# Mutating an antibody Fv against an ACB domain-containing protein

The target is an ACB domain-containing protein.

Target sequence: MSNDFEAAAAEVKTFTKKPTDGELLELYGLYKQATSGENTSSQPWAVQMEARAKWDAWTANKGKSQDAAKAEYVALVNKLKPSYA

Starting Fv, numbered sequentially along each chain: VH: EVQLQESGPSLVKPSQTLSLTCSVTGDSVKDDGYSWIRKFPGNKLEYMGYIDNDDDTYYHPSLKSRISITRDTSKNQHYLQLSSVTTEDTATYYCANDDEPYWGEGTLVTVSA VL: DIVLTQSPATLSVTPGDSVSLSCRASQSLSYNLHWYQQKSHESPRLLIKYLIIRESGIPSRFSGSGSGTDFTLSINSVETEDFGMYFCQQGKTLPFTFGGGTKLEIK

In silico complex, binder last:
């Protein structure tokens, strides 16, 4: 479980092609849920575009346990590998 | 929970000022930003501008000389004023918050002589 | 302003069909492309934000893809409640702009 998650996070850094910005944002959200749990910070304004996008991507995982988020992160990395590894 | 409702006149004459109110109710949205968007005949949507929780505003450049967005936090209301209207300002006007967002039901405003 | 061009203008389909709706931007967008649905006599509803993230309560048959200037909303096995207008919206640069819409209608 945790070894698979850490291995997947390391593998993303070795991709030879860059995933789309949307895919990277989804990975970010799962990573934050997996490592920090539910987002309790204040929502940034939409005009703070990057900060808001990261907040929204993290918060999209509300209700997931950290272990569930780790599993989903691993699954997403495995789904992306054929295209980007 | 959060509900937005636009109100104001449905018919405005050319050269007059269009004035609309957005009334906000609910217990989950506080200190949020609010936008006005309009939908023209033919399904074209235009983002008009916003006001944030510090009363900072943004206006679409094509509207900047004619638009004003304000708020009254004691009434939990936001306002749109659009001066010197023409028939090209005929549209359904929506208010929306920044959150999910929640949109109002919209109000049709017709500009006609 | 960033212009968003949606195609086709109308898609006529039978429930159960799978469809793809196209949105093309006049400039490269990062993740700031969103999809709205508007049914008759309703306000627009956000379906997908940041290219691929479904809003809460949106069925999994809706998905988004794309990058750069070319973006797609896919609906797998269209249901009768899915008919209506679909708009893309860019949130990269003020003023935010919308596409002209695609009407999804019953064949």

Every structure and binding outcome here is a computed prediction; none has been measured.

## 1. Heavy-chain G33->L + light-chain G91->V

Heavy-chain G33 only grazes target W45, and light-chain G91 only grazes target M49. Are these mutations likely to strengthen binding?

Result: Yes, likely, and the mutant becomes the baseline. L33 packs against target W45 and V47, while V91 stays marginal. Light-chain K49 gains a salt bridge to target D56 as light-chain Y50 loses its hydrogen bond there. Leucine plausibly covers a hydrophobic patch that glycine leaves bare, though its share of the gain is not isolated.

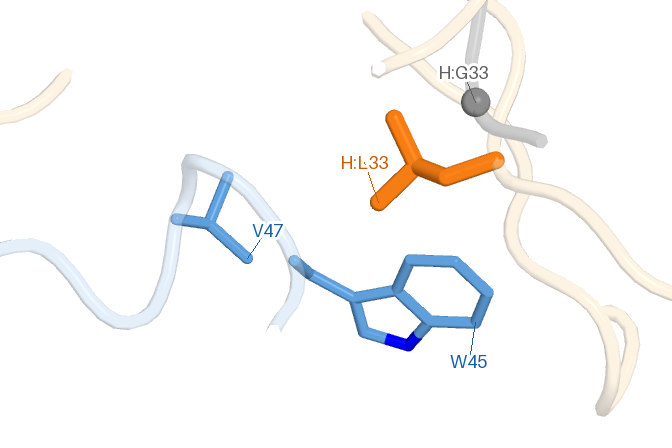
Heavy-chain G33->L beside target W45 and V47, with the old side chain gray, the new one orange and target residues blue. Dashes in these pictures mark polar contacts in a single prediction; the text follows the consensus of the predictions, so the two can differ.

## 2. Light-chain Y31->F + Y50->L

Y31 rests on target D21, L25 and A53, and Y50 on target R52, A53 and D56. What happens to binding if both tyrosines are replaced?

Result: Predicted binding drops sharply, so the baseline stays. The mutant has no reliable docked structure. Losing two hydroxyls and a ring may disrupt the fit against the target's helices, but either mutation could be responsible.

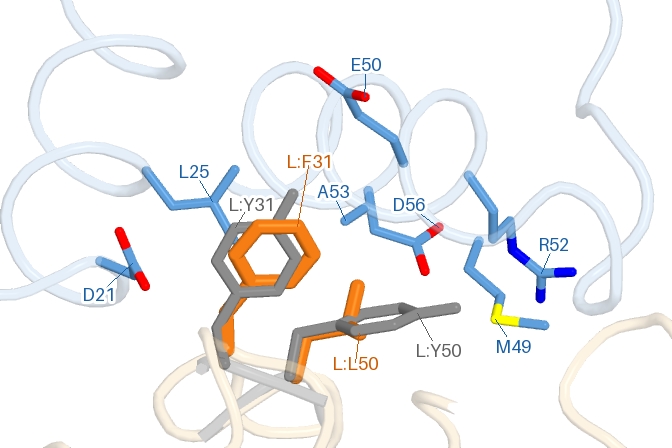
Light-chain Y31->F + Y50->L, with target residues including D21, L25, A53 and D56.

## 3. Light-chain S30->Y + Y50->E

S30 hydrogen-bonds to target D21, and Y50 lies against target R52, A53 and D56. In which direction do these mutations push binding?

Result: Nowhere, by prediction, and the baseline is kept. Y30 touches D21 without the hydrogen bond. E50 still meets A53 and D56, despite sharing the aspartate's negative charge. The contacts do not explain this tolerance, but a ring at position 50 seems dispensable in this pairing.

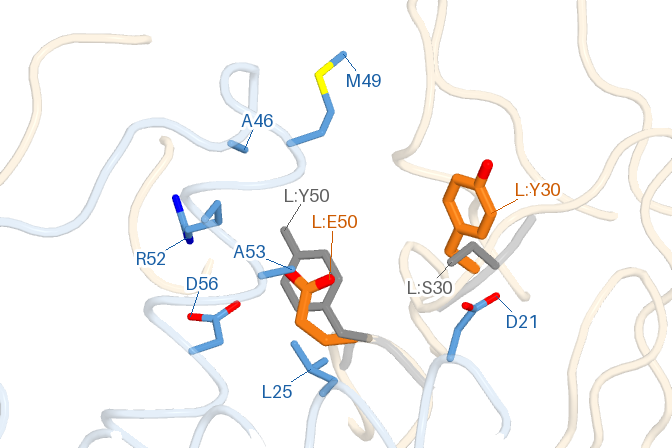
Light-chain S30->Y + Y50->E, with target residues including D21, R52, A53 and D56.

## 4. Heavy-chain D31->K + D99->K

D31 brushes target W45, and D99 sits loosely by target Q43 and R52. Is there any binding penalty from reversing both charges?

Result: None; a bonus is predicted, and both lysines join the baseline. K31 remains peripheral, while K99 makes a backbone hydrogen bond to R52. That bond needs no particular side chain, so the gain may reflect loop positioning or a better charge match to the site's acidic residues.

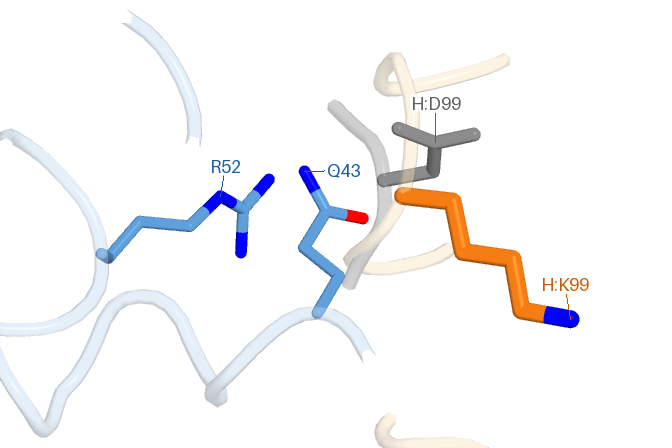
Heavy-chain D99->K near target Q43 and R52.

## 5. Heavy-chain D32->Y + L33->W

D32 hardly reaches target W45, whereas L33 packs against it. Are two aromatic replacements harmful or helpful to the complex?

Result: Harmful, the prediction says, so neither is kept. Both rings contact W45, and W33 also reaches target A46 and V47, but heavy-chain D98 loses its contact with W45. The added bulk may crowd this target loop.

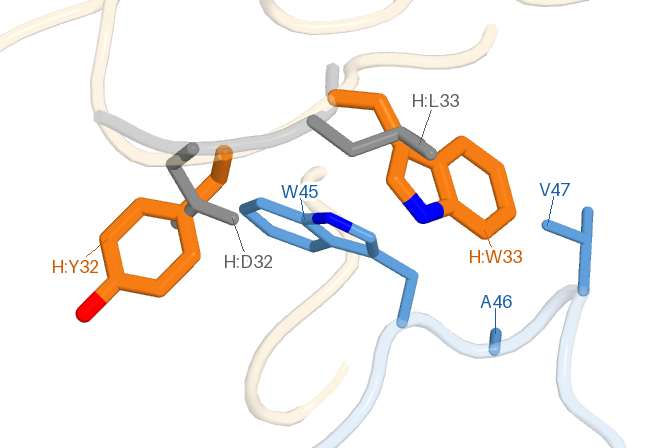
Heavy-chain D32->Y + L33->W beside target W45, A46 and V47.

## 6. Heavy-chain N53->V + light-chain N32->D

Heavy-chain N53 leans on target W45, and light-chain N32 skims target M49. Is this pair likely to strengthen binding?

Result: No, it probably weakens it greatly, and the baseline stands. No trustworthy binding arrangement emerges. Branched valine might strain the CDR-H2 loop, or aspartate might put an unwelcome charge beside the methionine.

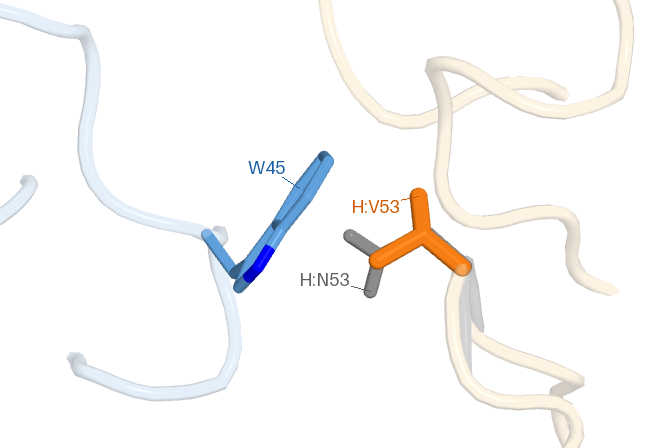
Heavy-chain N53->V next to target W45.

## 7. Heavy-chain N53->E + D98->P

N53 contacts target W45. D98 touches target W45 and A46, hydrogen-bonds to the A46 backbone, and holds target R52 through a salt bridge and a backbone hydrogen bond. What happens to binding when both change?

Result: Computed binding falls steeply, and the mutant is dropped. Its placement on the target is uncertain. Proline has no carboxylate and constrains the backbone, which could undo D98's polar network, though E53 may also contribute.

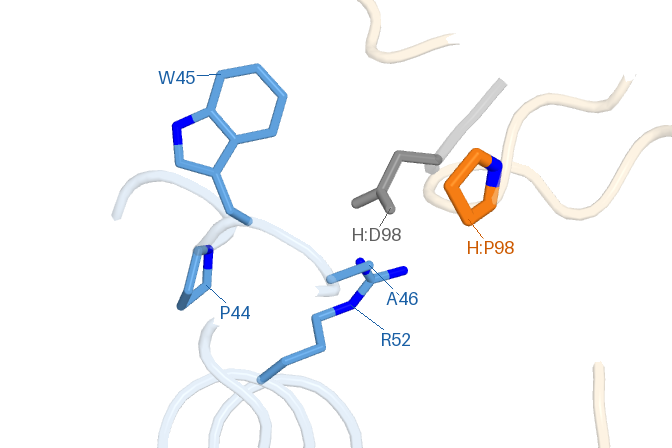
Heavy-chain D98->P with target P44, W45, A46 and R52.

## 8. Heavy-chain D32->N + light-chain N32->G

Heavy-chain D32 lies at the fringe of target W45, and light-chain N32 at the fringe of target M49. Which way do these mutations move binding?

Result: Strongly upward in the prediction, making this the baseline. Both new residues remain marginal, but their neighbours shift. Light-chain Y31 now reaches target M49 and E50, and light-chain K92 picks up M49 as light-chain F96 lets go of it. Glycine may let CDR-L1 settle differently, and removing a heavy-chain negative charge may also help.

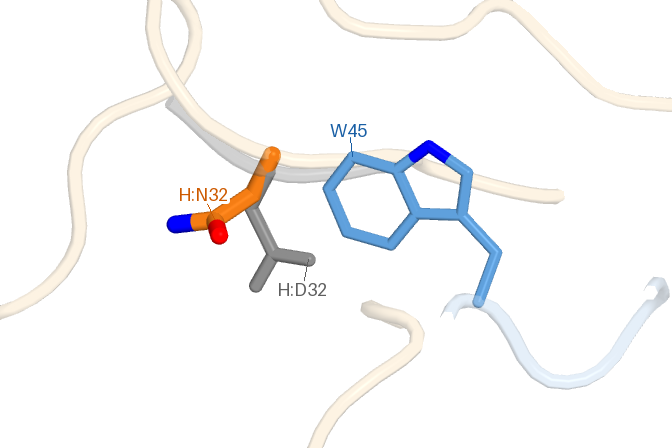
Heavy-chain D32->N near target W45.

## 9. Heavy-chain L33->W + light-chain K92->W

Heavy-chain L33 sits against target W45, and light-chain K92 against target M49. Do two tryptophans carry a binding penalty?

Result: Yes, a predicted penalty, so the baseline holds. W33 covers target W45 and V47, and W92 keeps M49, but light-chain F96 loses V47. Both mutants containing W33 fare worse, suggesting that its double ring fits poorly, although it never appears alone.

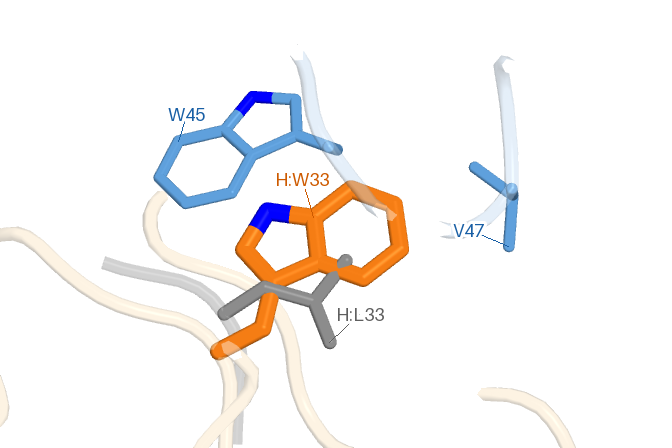
Heavy-chain L33->W against target W45 and V47.

## 10. Heavy-chain N53->G + light-chain S30->G

Heavy-chain N53 packs against target W45, and light-chain S30 hydrogen-bonds to target D21. Is removing both side chains harmful or helpful?

Result: Neither; it is modelled as roughly neutral and is not adopted. Both glycines nearly lose contact, but heavy-chain D52 and D54 move onto W45, and heavy-chain L33 reaches target V47. These neighbours may compensate. The earlier N53 mutants therefore probably did not suffer simply from losing asparagine's contact.

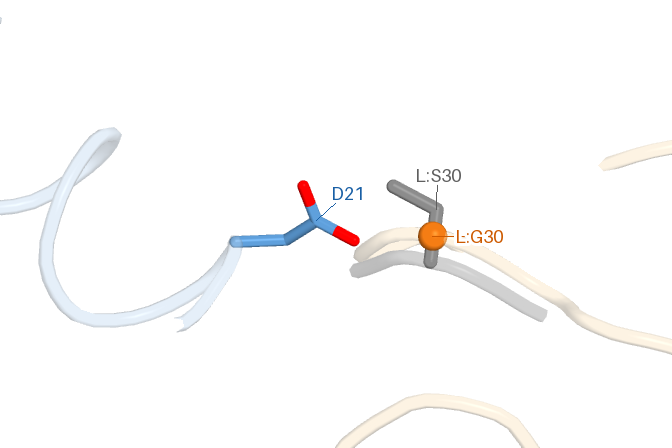
Light-chain S30->G near target D21.

## 11. Light-chain G32->R + K49->Y

G32 is barely in contact with target M49, while framework residue K49 forms a salt bridge with target D56. Are these mutations likely to tighten binding?

Result: No, they probably weaken it severely, and the baseline is unchanged. The complex cannot be modelled with confidence. Tyrosine cannot replace the salt bridge, and arginine brings length and charge close to M49; either could matter.

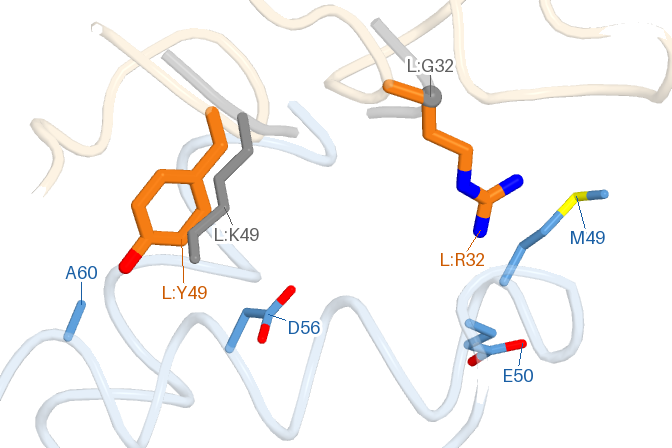
Light-chain G32->R + K49->Y with target M49, E50, D56 and A60.

## 12. Light-chain G32->Q + I52->F

G32 grazes target M49, and I52 lies on target G22 and E26. What happens to binding with larger residues at both positions?

Result: Predicted binding stays put, as does the baseline. Q32 hydrogen-bonds to the M49 backbone and F52 adds target L25, but light-chain Y31 loses target M49 and E50. Gains and losses may cancel. Since glutamine fits, size alone seems a poor explanation for trouble at position 32.

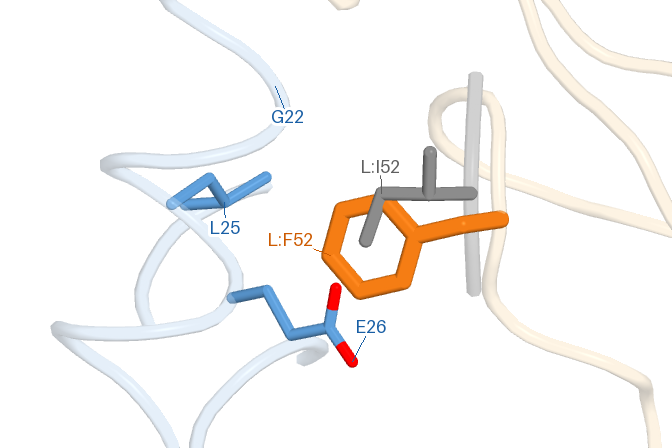
Light-chain I52->F against target G22, L25 and E26.

## 13. Light-chain S30->L + F96->Y

S30 hydrogen-bonds to target D21, and F96 contacts target V47. In which direction does this pair push binding?

Result: Upward, as computed, and both mutations carry forward. L30 leaves D21 for target M49 and E50, while Y96 only skirts target A46 and V47. In CDR-L2, L51 gains target D21 and G22, and I52 gains target L25. Leucine suits methionine's nonpolar side chain, and this repacking plausibly outweighs a hydrogen bond that earlier mutants already did without.

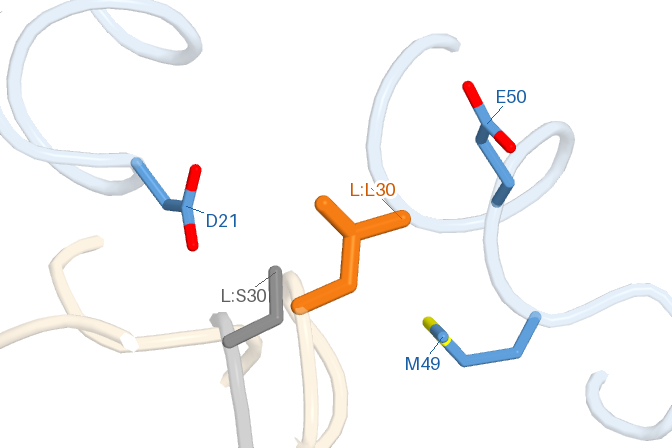
Light-chain S30->L with target D21, M49 and E50.

## 14. Heavy-chain L33->Y + D54->K

L33 packs against target W45, and D54 has no stable contact with the target. Is there a binding cost to changing them?

Result: None; the prediction shows a gain, and this becomes the baseline. Y33 spans target W45 and V47, while heavy-chain N53 releases W45. Tyrosine's single ring may fit where tryptophan is too broad. K54 makes no lasting contact, but its charge could act at a distance, so the credit cannot be assigned.

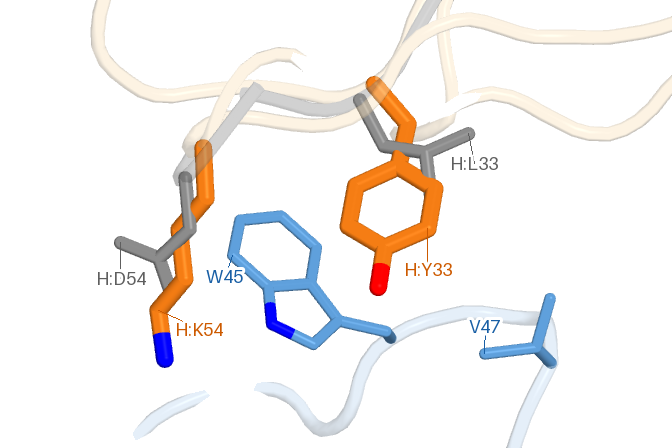
Heavy-chain L33->Y + D54->K, shown with target W45 and V47.

## 15. Heavy-chain Y50->F + light-chain K92->N

Heavy-chain Y50 rests on target V47, and light-chain K92 on target M49. Do these mutations harm or help the complex?

Result: Neither; predicted binding is about the same, so the baseline remains. Both contacts survive, and light-chain Y50 also reaches M49. Neither the tyrosine hydroxyl nor the lysine charge appears essential, as fits their nonpolar partners.

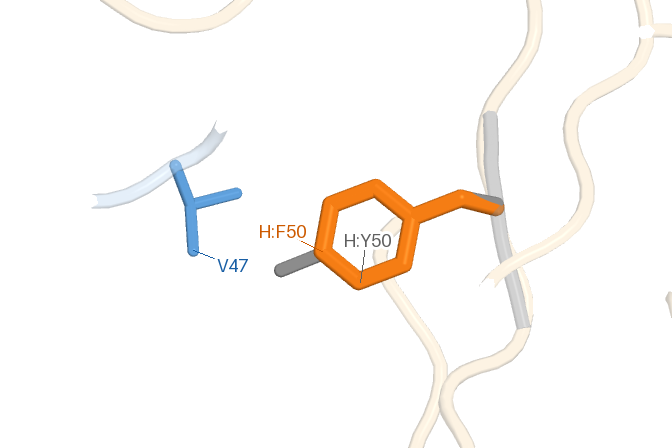
Heavy-chain Y50->F beside target V47.

## 16. Heavy-chain D98->Y + light-chain K49->F

Heavy-chain D98 bonds to target R52 and the backbone of target A46, and light-chain K49 pairs with target D56. Are aromatic replacements likely to strengthen binding?

Result: No, they probably weaken it, and neither is retained. Y98 still touches A46 and F49 still touches D56, but both salt bridges and D98's hydrogen bonds vanish. Packing seems a poor substitute for these polar links.

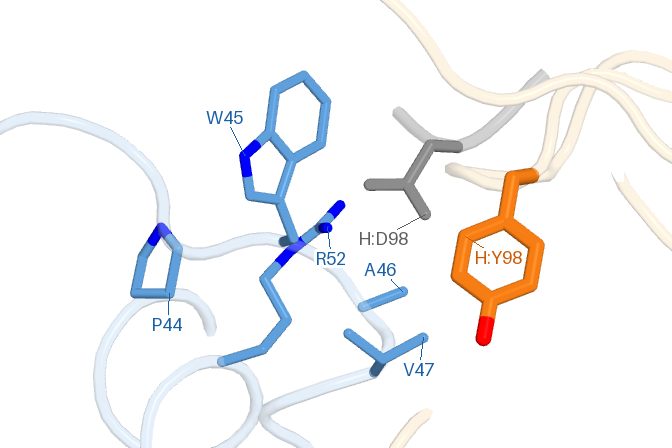
Heavy-chain D98->Y with target P44, W45, A46, V47 and R52.

## What this target wants from a binder

The best design is mutant 14, predicted to bind far better than the start, with a confidently modelled interface. It carries heavy-chain D31->K + D32->N + G33->Y + D54->K + D99->K and light-chain S30->L + N32->G + G91->V + F96->Y.

Final sequence: VH: EVQLQESGPSLVKPSQTLSLTCSVTGDSVKKNYYSWIRKFPGNKLEYMGYIDNKDDTYYHPSLKSRISITRDTSKNQHYLQLSSVTTEDTATYYCANDKEPYWGEGTLVTVSA VL: DIVLTQSPATLSVTPGDSVSLSCRASQSLLYGLHWYQQKSHESPRLLIKYLIIRESGIPSRFSGSGSGTDFTLSINSVETEDFGMYFCQQVKTLPYTFGGGTKLEIK

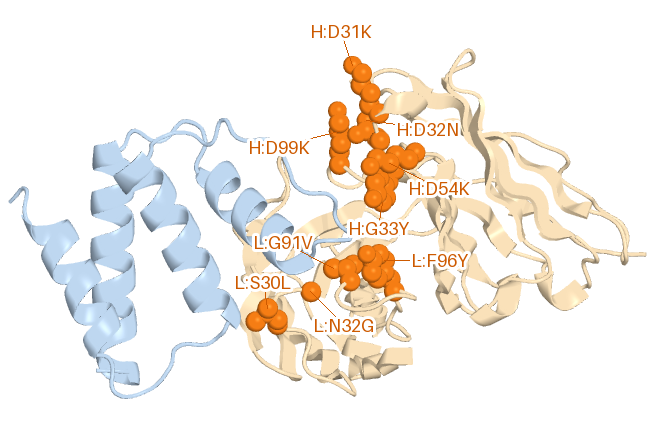
The whole final complex, with the target pale blue, the binder pale orange and side chains that differ from the start as orange spheres.

The predictions favor hydrophobic cover for the target's W45 and V47 loop, with tyrosine or leucine at heavy-chain 33 and an aromatic ring at heavy-chain 50. They also favor keeping two charge pairs: heavy-chain D98 with target R52, and light-chain K49 with target D56.

On the target's helices, the favored light chain places L30 and K92 against M49, Y31 across D21, L25, E50 and A53, and Y50 along R52, A53 and D56. Its aliphatic L51, I52 and I53 cover target G22, L25 and A57, while framework G66 and S67 hydrogen-bond to target G22 and D21. Glycine at light-chain 32 and fewer acidic residues around the heavy-chain rim accompany predicted gains.

The predictions discourage replacing either salt-bridge residue, tryptophan at heavy-chain 33, a charge at light-chain 32, valine or glutamate at heavy-chain 53, and light-chain Y31->F + Y50->L. Because every mutant changes a pair of residues, advice about any single position remains an inference.